Interviewer: The target is a GNAT family protein from Paenisporosarcina: MSEDSSRVDLIICLQENDQPIGDIAMLDIDHKNRNSAVRVSIFNREFWGKGYGTEAMSLLLEFGFEILNLHRIGLNVYSYNTRGKKSYEKLGFKQEGIVRDEIFYNGQYYDSILMGVLKDEFNQN

The starting antibody Fv, numbered sequentially along each chain, is: VH: QVQLQQSGAEVKKPGESLKISCEASGYSFRKLAIGWVRQMPGKGLEWMGIIYFASSTIRYSPPFQGQVTITADRSITTAYLEWSSLKASDTAMYYCARDYDPYEADYLGPWGQGTLVTVSS VL: DIQMTQSPDSLAVSLGERATINCESSQTILDSQLEKNALAWYQQKPGQPPKLLISWASTRVSGVPDRFSGSGSGTSFTLTISSLQAEDVAVYYCQQYYSLLLTFGQGTRLEIK

Here is the predicted structure of the unmutated complex.
Amino acid sequence: MSEDSSRVDLIICLQENDQPIGDIAMLDIDHKNRNSAVRVSIFNREFWGKGYGTEAMSLLLEFGFEILNLHRIGLNVYSYNTRGKKSYEKLGFKQEGIVRDEIFYNGQYYDSILMGVLKDEFNQN
Amino acid sequence: QVQLQQSGAEVKKPGESLKISCEASGYSFRKLAIGWVRQMPGKGLEWMGIIYFASSTIRYSPPFQGQVTITADRSITTAYLEWSSLKASDTAMYYCARDYDPYEADYLGPWGQGTLVTVSS
Amino acid sequence: DIQMTQSPDSLAVSLGERATINCESSQTILDSQLEKNALAWYQQKPGQPPKLLISWASTRVSGVPDRFSGSGSGTSFTLTISSLQAEDVAVYYCQQYYSLLLTFGQGTRLEIK
Repeated sequence: MSEDSSRVDLIICLQENDQPIGDIAMLDIDHKNRNSAVRVSIFNREFWGKGYGTEAMSLLLEFGFEILNLHRIGLNVYSYNTRGKKSYEKLGFKQEGIVRDEIFYNGQYYDSILMGVLKDEFNQN
Repeated sequence: QVQLQQSGAEVKKPGESLKISCEASGYSFRKLAIGWVRQMPGKGLEWMGIIYFASSTIRYSPPFQGQVTITADRSITTAYLEWSSLKASDTAMYYCARDYDPYEADYLGPWGQGTLVTVSS
Repeated sequence: DIQMTQSPDSLAVSLGERATINCESSQTILDSQLEKNALAWYQQKPGQPPKLLISWASTRVSGVPDRFSGSGSGTSFTLTISSLQAEDVAVYYCQQYYSLLLTFGQGTRLEIK
């Protein structure tokens, strides 16, 4: 029985005091097909809008592409999370599809936007 | 403090190639994004595009897509703007500017001193 | 594309008087999570690169004199200089950063009357 090698979970901490402010995960790591999914969550609203999630995601992408030699990394983002989607686009993620009305939030339904990035797109310097 | 240093003024002829540079000091490349802004003589500011050093993602404003090439060398935190074949209409001042916080907000600062490019026959 | 339109194109104001420069966006530019408008104001003096004055529509950058203020909501934004000084002669630009395709207004030239 293998260990859960399909998953990496990390805590995002402030550099100044090591305060945990969120988590980030690499999920469904498929070493044969060289792909995975990622997720980020910042726990408290006071830490939103400061780039912590995007910075953590950038480092996780480096790990996935450089250390795990993945070819593709994907995620989904809900359509109400425009800041998140913008951050992922800056990291090289491209929209690949929409799952309509996947989540009910704050009195209405929202789509889930599927995004992905390929290794060659991330390290193109 | 943190500065952007641009390459010097250029006088070129139509059809020649050109590559100008913008070196950022005092930044980790993981937090660095450099945008390019054109200002034609007597005209306003035009955002040309940006490169995010962490991901190597390049985004162009539509009028500049295919007209110029933005590249970077993360080892020396330097962005480049390149033309394969200059036109007289490329005569302008070219500024680089740091994207203030590529993780949060894309307003620009600090700015480089500008590189004047003159293209004349 | 989000178009940014400034008015007036040029403005002459007496020393010590109030100068008002308007900027209108073609759509709303509110970051709903931060509840702030993604708008910046820049000053460009002759022969100099632009200098950031205001971010998030109303947040003055450190070192910018108190006479500069920004306001607005929806699609309409204003830069105000409460008491014009001689060194304020410049071209002023608004810029939105709500979209990843950044855009500037066409500029407003401010002169001493």

Designer: All structures and binding outcomes here are computed predictions, not measurements.

Interviewer: What does heavy Lys31→Arg in CDR-H1 do?

Designer: It ranks about the same as the starting design, which remains our reference. Lysine forms a salt bridge with target Glu55 and arginine does too, so either positive side chain seems to serve.

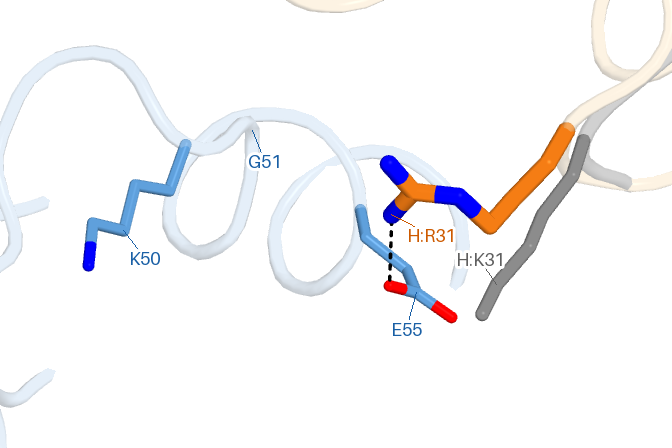
Heavy Lys31→Arg near target Glu55, with the old side chain gray, the new one orange and target residues blue. Dashes in these pictures mark polar contacts in a single prediction; some don't hold up in repeat predictions, and the text doesn't count them.

Interviewer: And heavy Arg59→Lys in CDR-H2?

Designer: The ranking hardly moves, so arginine stays. Both residues are long and positive, and both only graze target Glu89.

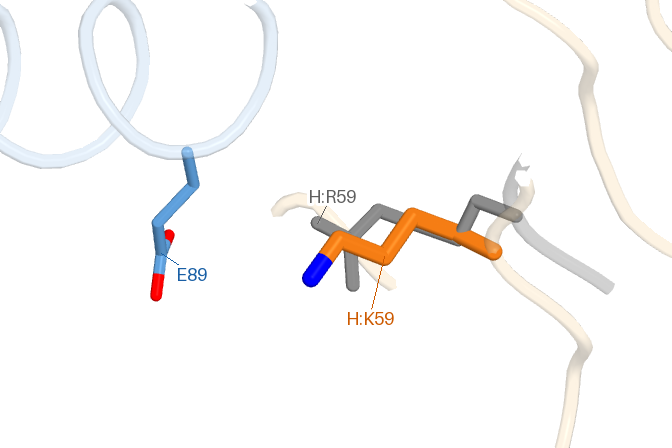
Heavy Arg59→Lys beside target Glu89.

Interviewer: What about heavy Tyr52→Asp, in the same loop?

Designer: That ranks far worse and is dropped. The tyrosine rests against target Lys90, while with aspartate the model cannot place the antibody reliably. I infer that a broad surface against the lysine matters more here than an opposite charge.

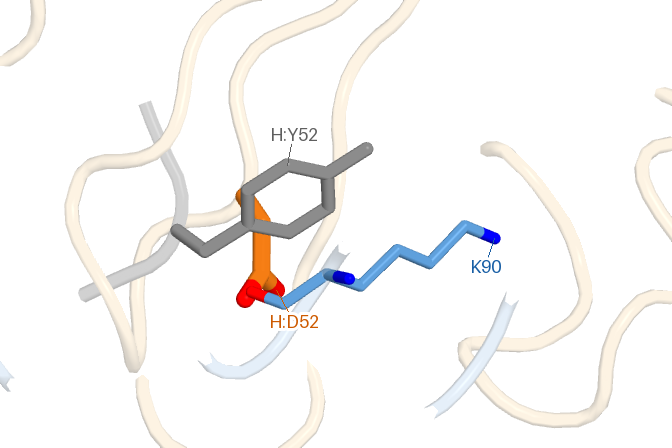
Heavy Tyr52→Asp with target Lys90.

Interviewer: How does heavy Asp101→Glu fare with light Tyr98→Gln?

Designer: The pair comes out ahead in the prediction and becomes the reference. In CDR-L3, glutamine keeps the backbone hydrogen bond to target Lys86 and adds one through its side chain. In CDR-H3, position 101 trades a faint touch on target Lys90 for one on Gly49. Nearby, heavy Tyr103 shifts from target Gly51 and Glu55 toward Lys90 and Leu91, and heavy Pro102 loses its backbone bond to Lys90. The glutamine's bond may help, but neither mutation can take the credit alone.

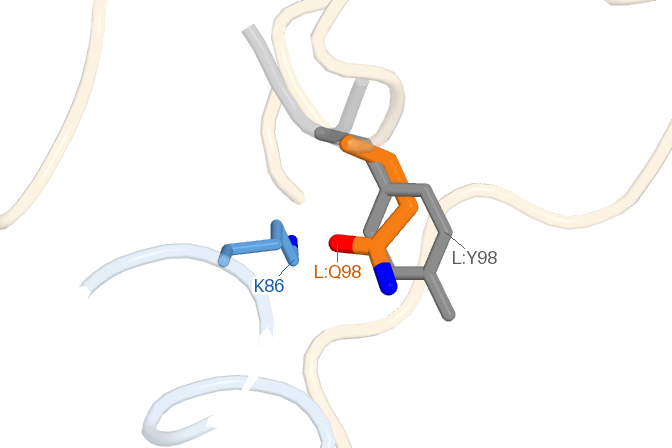
Light Tyr98→Gln with target Lys86.

Interviewer: What happens with heavy Ile51→Pro and Ala54→Asp?

Designer: This design ranks far lower, and both are discarded. Asp54 reaches target Leu91 and forms a backbone bond with Asn123, where alanine made only glancing contact. However, heavy Ser55 loses its bond to target Lys90, and heavy Lys31 its salt bridge to Glu55. Position 51 has no lasting target contact either way, though proline could distort CDR-H2.

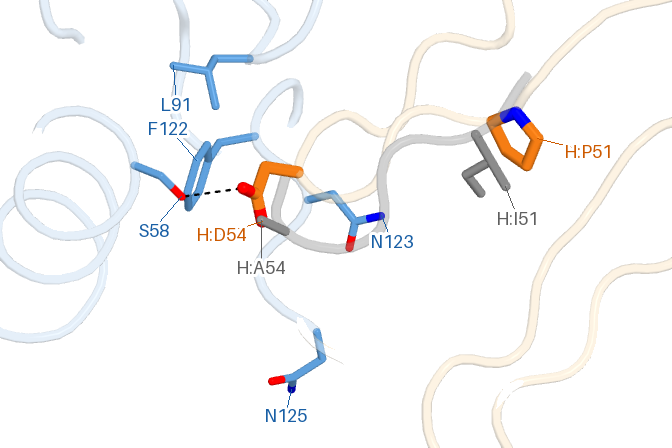
Heavy Ile51→Pro and Ala54→Asp near target Leu91, Phe122 and Asn123.

Interviewer: And light Glu35→Tyr in CDR-L1?

Designer: It ranks level with the reference and isn't kept. Glutamate just brushes target Arg45 and tyrosine finds no regular partner, so this position probably contributes little.

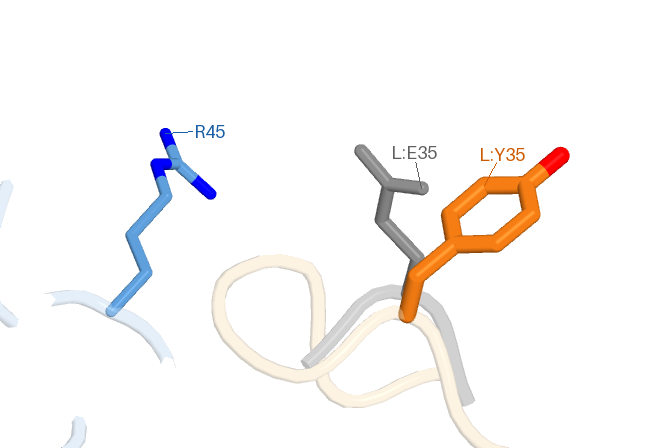
Light Glu35→Tyr near target Arg45.

Interviewer: Suppose heavy Glu104→Asp comes with light Leu34→Phe?

Designer: They come out behind in the prediction and are set aside. Glu104 lies along target Gly49 to Gly51, hydrogen-bonds to Gly51 and Thr54, and forms a salt bridge with Arg83. Aspartate holds on to only Gly49 and Gly51. Phenylalanine keeps leucine's contact with Arg83 and adds Gly49. The shorter reach of aspartate is a plausible cause, though the mutations aren't separated.

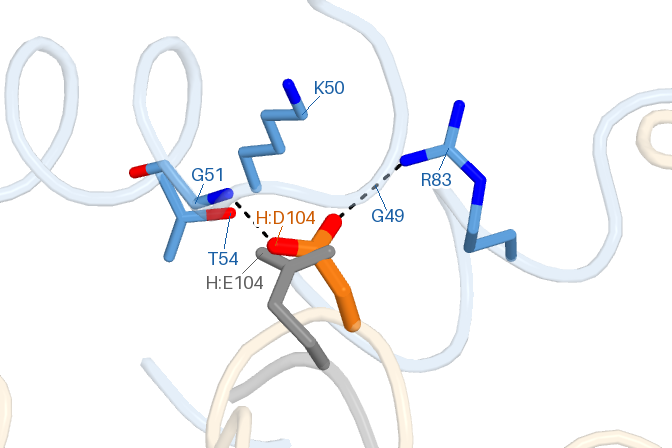
Heavy Glu104→Asp with target Gly49, Gly51, Thr54 and Arg83.

Interviewer: What does heavy Arg59→Ala do?

Designer: It ranks worse, so arginine stays. The faint contact with target Glu89 disappears, and light Asp31 and Gln33 lose some of their hold on target Asn81 to Arg83. Since lysine is tolerated, length or positive charge may help position the antibody, but the direct contact explains little.

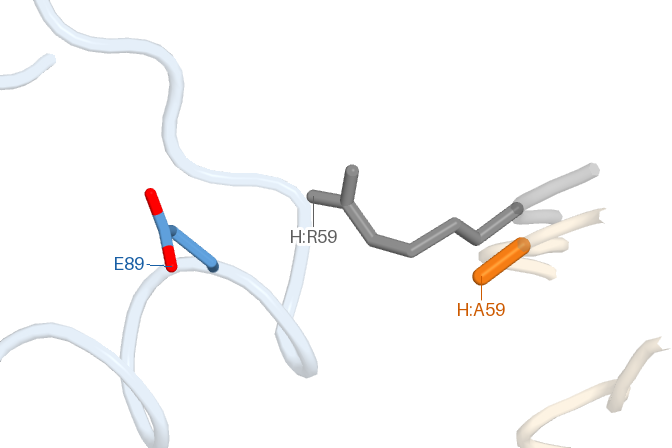
Heavy Arg59→Ala beside target Glu89.

Interviewer: How about heavy Arg30→Glu with light Gln98→Leu?

Designer: The pair ranks lower and isn't carried forward. Arg30 lies against target Leu59 and forms a salt bridge with Glu62. Glutamate does neither, and would put like charges near each other. Leucine keeps the backbone bond to target Lys86 but cannot make glutamine's side-chain bond. Either loss could matter.

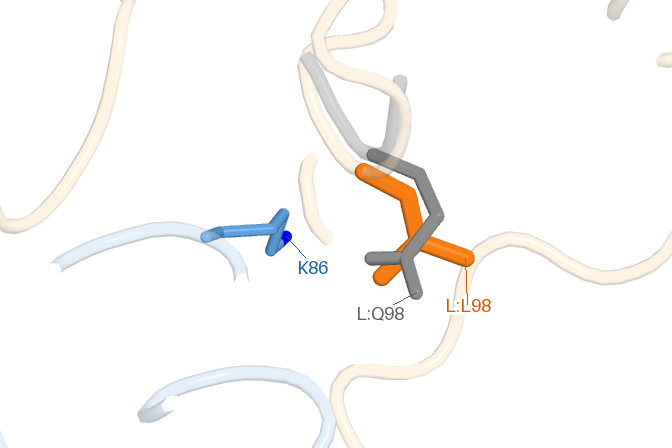
Light Gln98→Leu with target Lys86.

Interviewer: And heavy Ser55→Leu with light Asp31→Ser?

Designer: They fall far behind in the prediction, with no dependable bound structure, and are dropped. Ser55 sits against target Leu91 and Phe122 while bonding to the Lys90 backbone. Leucine lacks the hydroxyl and may be too bulky there. Serine at light 31, meanwhile, removes the charge that pairs with target Arg83.

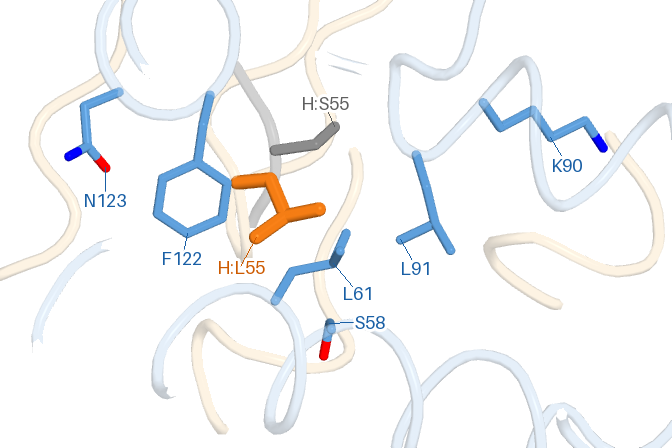
Heavy Ser55→Leu among target Lys90, Leu91, Phe122 and Asn123.

Interviewer: What of light Asp31→Glu and Leu100→Pro?

Designer: Together they rank much like the reference, which stands. Glutamate still touches target Arg83, but its salt bridge moves to Lys86. Proline gives up leucine's contacts with target Lys86 and Glu89. Both changes may be mild, or they may offset each other.

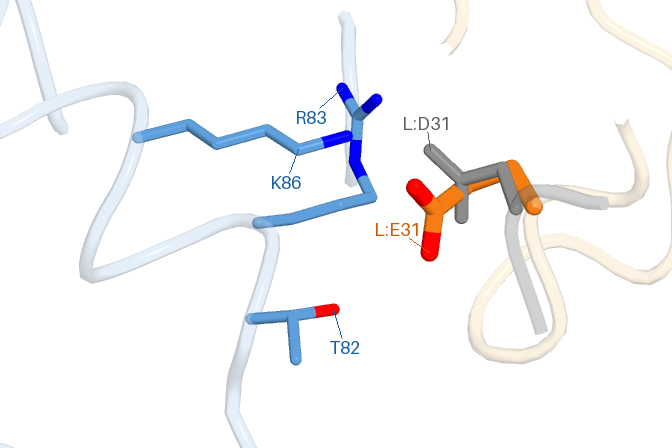
Light Asp31→Glu with target Arg83 and Lys86.

Interviewer: How do heavy Ala105→Tyr and light Tyr97→Leu fare?

Designer: Far worse in the ranking, so neither is kept. The model finds no convincing placement. In the reference, Ala105 only skims target Lys90 and Tyr97 has no persistent target contact, so lost contacts don't explain it. Crowding or altered loop support is possible.

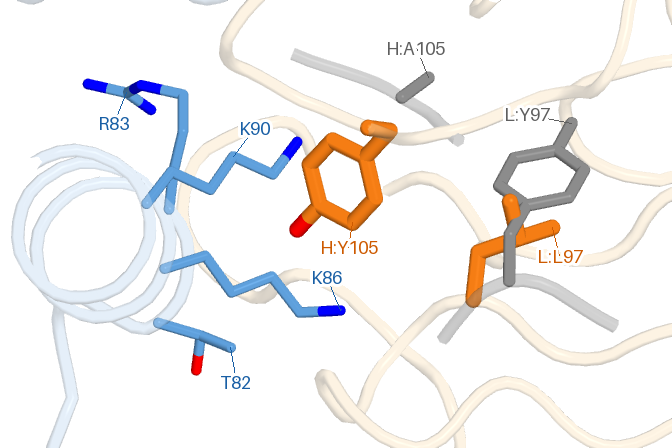
Heavy Ala105→Tyr and light Tyr97→Leu near target Arg83, Lys86 and Lys90.

Interviewer: And light Leu34→Glu with light Tyr97→Trp?

Designer: This design ranks worse and is left behind. Glutamate adds a salt bridge to leucine's contact with target Arg83, and tryptophan grazes Lys86. But heavy Glu104 loses its hydrogen bonds to target Thr54 and Arg83. A new charge pair may not make up for disturbing an existing network.

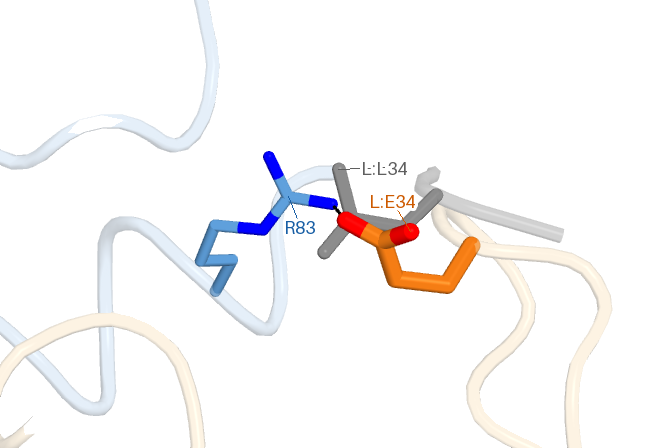
Light Leu34→Glu with target Arg83.

Interviewer: What does heavy Ser56→Gly do in CDR-H2?

Designer: It ranks better and becomes the reference. Serine hydrogen-bonds to target Gln124 and Asn125 at the chain's end, whereas glycine merely brushes Asn123. The contacts don't account for the gain. Perhaps glycine lets the loop turn more easily, and bonds to a chain end are worth little.

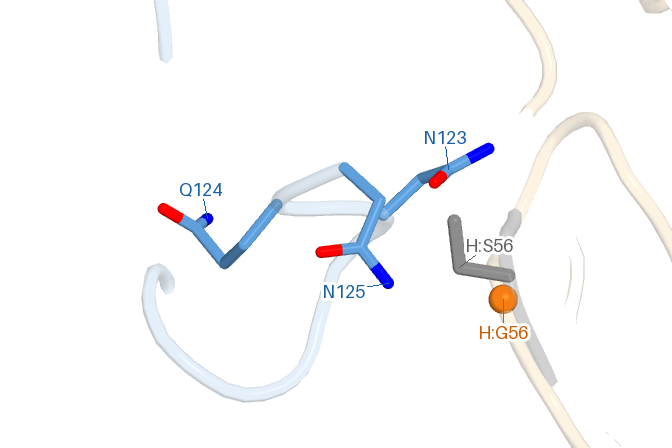
Heavy Ser56→Gly beside target Asn123, Gln124 and Asn125.

Interviewer: What about heavy Phe53→Leu and Thr57→Ser?

Designer: They rank lower, and the reference stands. Position 53 loses its backbone bond to target Asn123. Thr57 bonds to the backbones of target Lys90 and Gly92, while serine only hovers nearby despite keeping a hydroxyl. Threonine's methyl may hold that hydroxyl in place, though either mutation could be responsible.

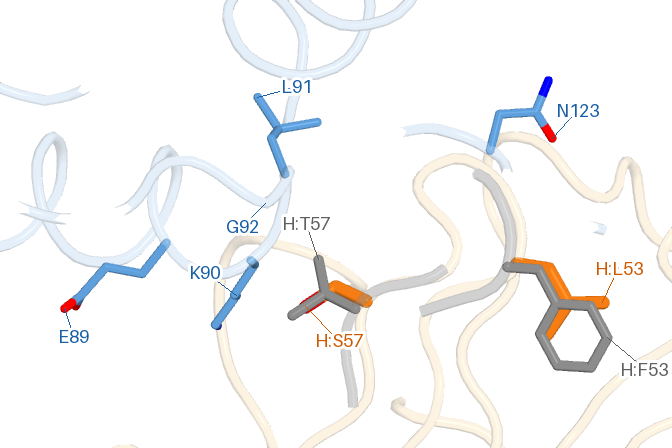
Heavy Phe53→Leu and Thr57→Ser near target Lys90, Gly92 and Asn123.

Interviewer: And heavy Pro102→Asn with Asp106→Glu, both in CDR-H3?

Designer: The pair ranks higher and is adopted. Asp106 forms a salt bridge with target Lys90, and the longer glutamate bridges to both Lys90 and Arg83, although heavy Glu104 gives up its own salt bridge to Arg83. Asn102 lightly touches target Gly51, where proline had no regular contact, and heavy Tyr103 gains a backbone bond to Lys90. Longer reach and a freer loop could both contribute.

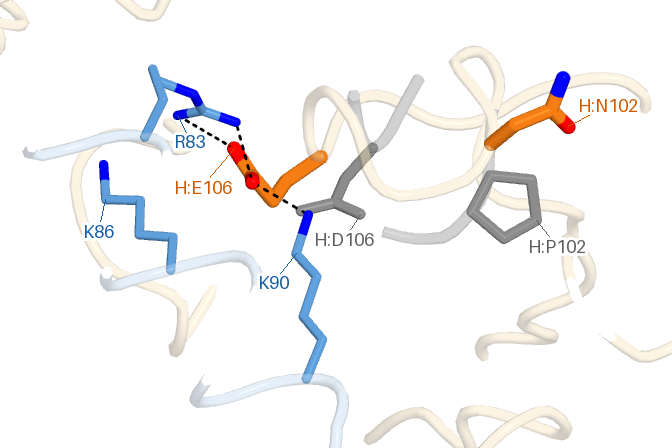
Heavy Pro102→Asn and Asp106→Glu with target Arg83, Lys86 and Lys90.

Interviewer: Which design is best overall?

Designer: That one, carrying heavy Ser56→Gly, Asp101→Glu, Pro102→Asn and Asp106→Glu, plus light Tyr98→Gln. It ranks far better than the start, with a confidently predicted interface.

Its sequence is: VH: QVQLQQSGAEVKKPGESLKISCEASGYSFRKLAIGWVRQMPGKGLEWMGIIYFASGTIRYSPPFQGQVTITADRSITTAYLEWSSLKASDTAMYYCARDYENYEAEYLGPWGQGTLVTVSS VL: DIQMTQSPDSLAVSLGERATINCESSQTILDSQLEKNALAWYQQKPGQPPKLLISWASTRVSGVPDRFSGSGSGTSFTLTISSLQAEDVAVYYCQQYQSLLLTFGQGTRLEIK

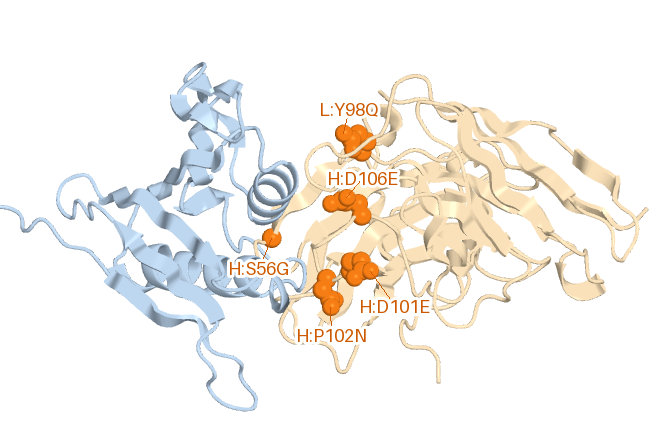
The final complex, with the target pale blue, the antibody pale orange and side chains that differ from the start as orange spheres.

Interviewer: So what does this target want from a binder?

Designer: The predictions favor matching charges at the right reach. Target Arg83 and Lys90 are met by acids at heavy 106 and light 31, while glutamate at heavy 104 lies along target Gly49 to Gly51. Target Glu55 and Glu62 take positive partners at heavy 31 and 30, with framework heavy Arg74 also reaching Glu62.

Around target Lys90 and Leu91, they favor an aromatic at heavy 52, small hydroxyl side chains at heavy 55 and 57, and glycine at heavy 56. Heavy 59 does best long and positive. Light Gln33 hydrogen-bonds along target Asn81 to Arg83, and light Gln98 holds Lys86 through its backbone.

They argue against aspartate at heavy 52 and alanine at heavy 59. More tentatively, since these come from paired mutations, they disfavor bulk at heavy 55 or 105, proline at heavy 51, a shorter acid at heavy 104, reversed charge at heavy 30 and replacing light Tyr97.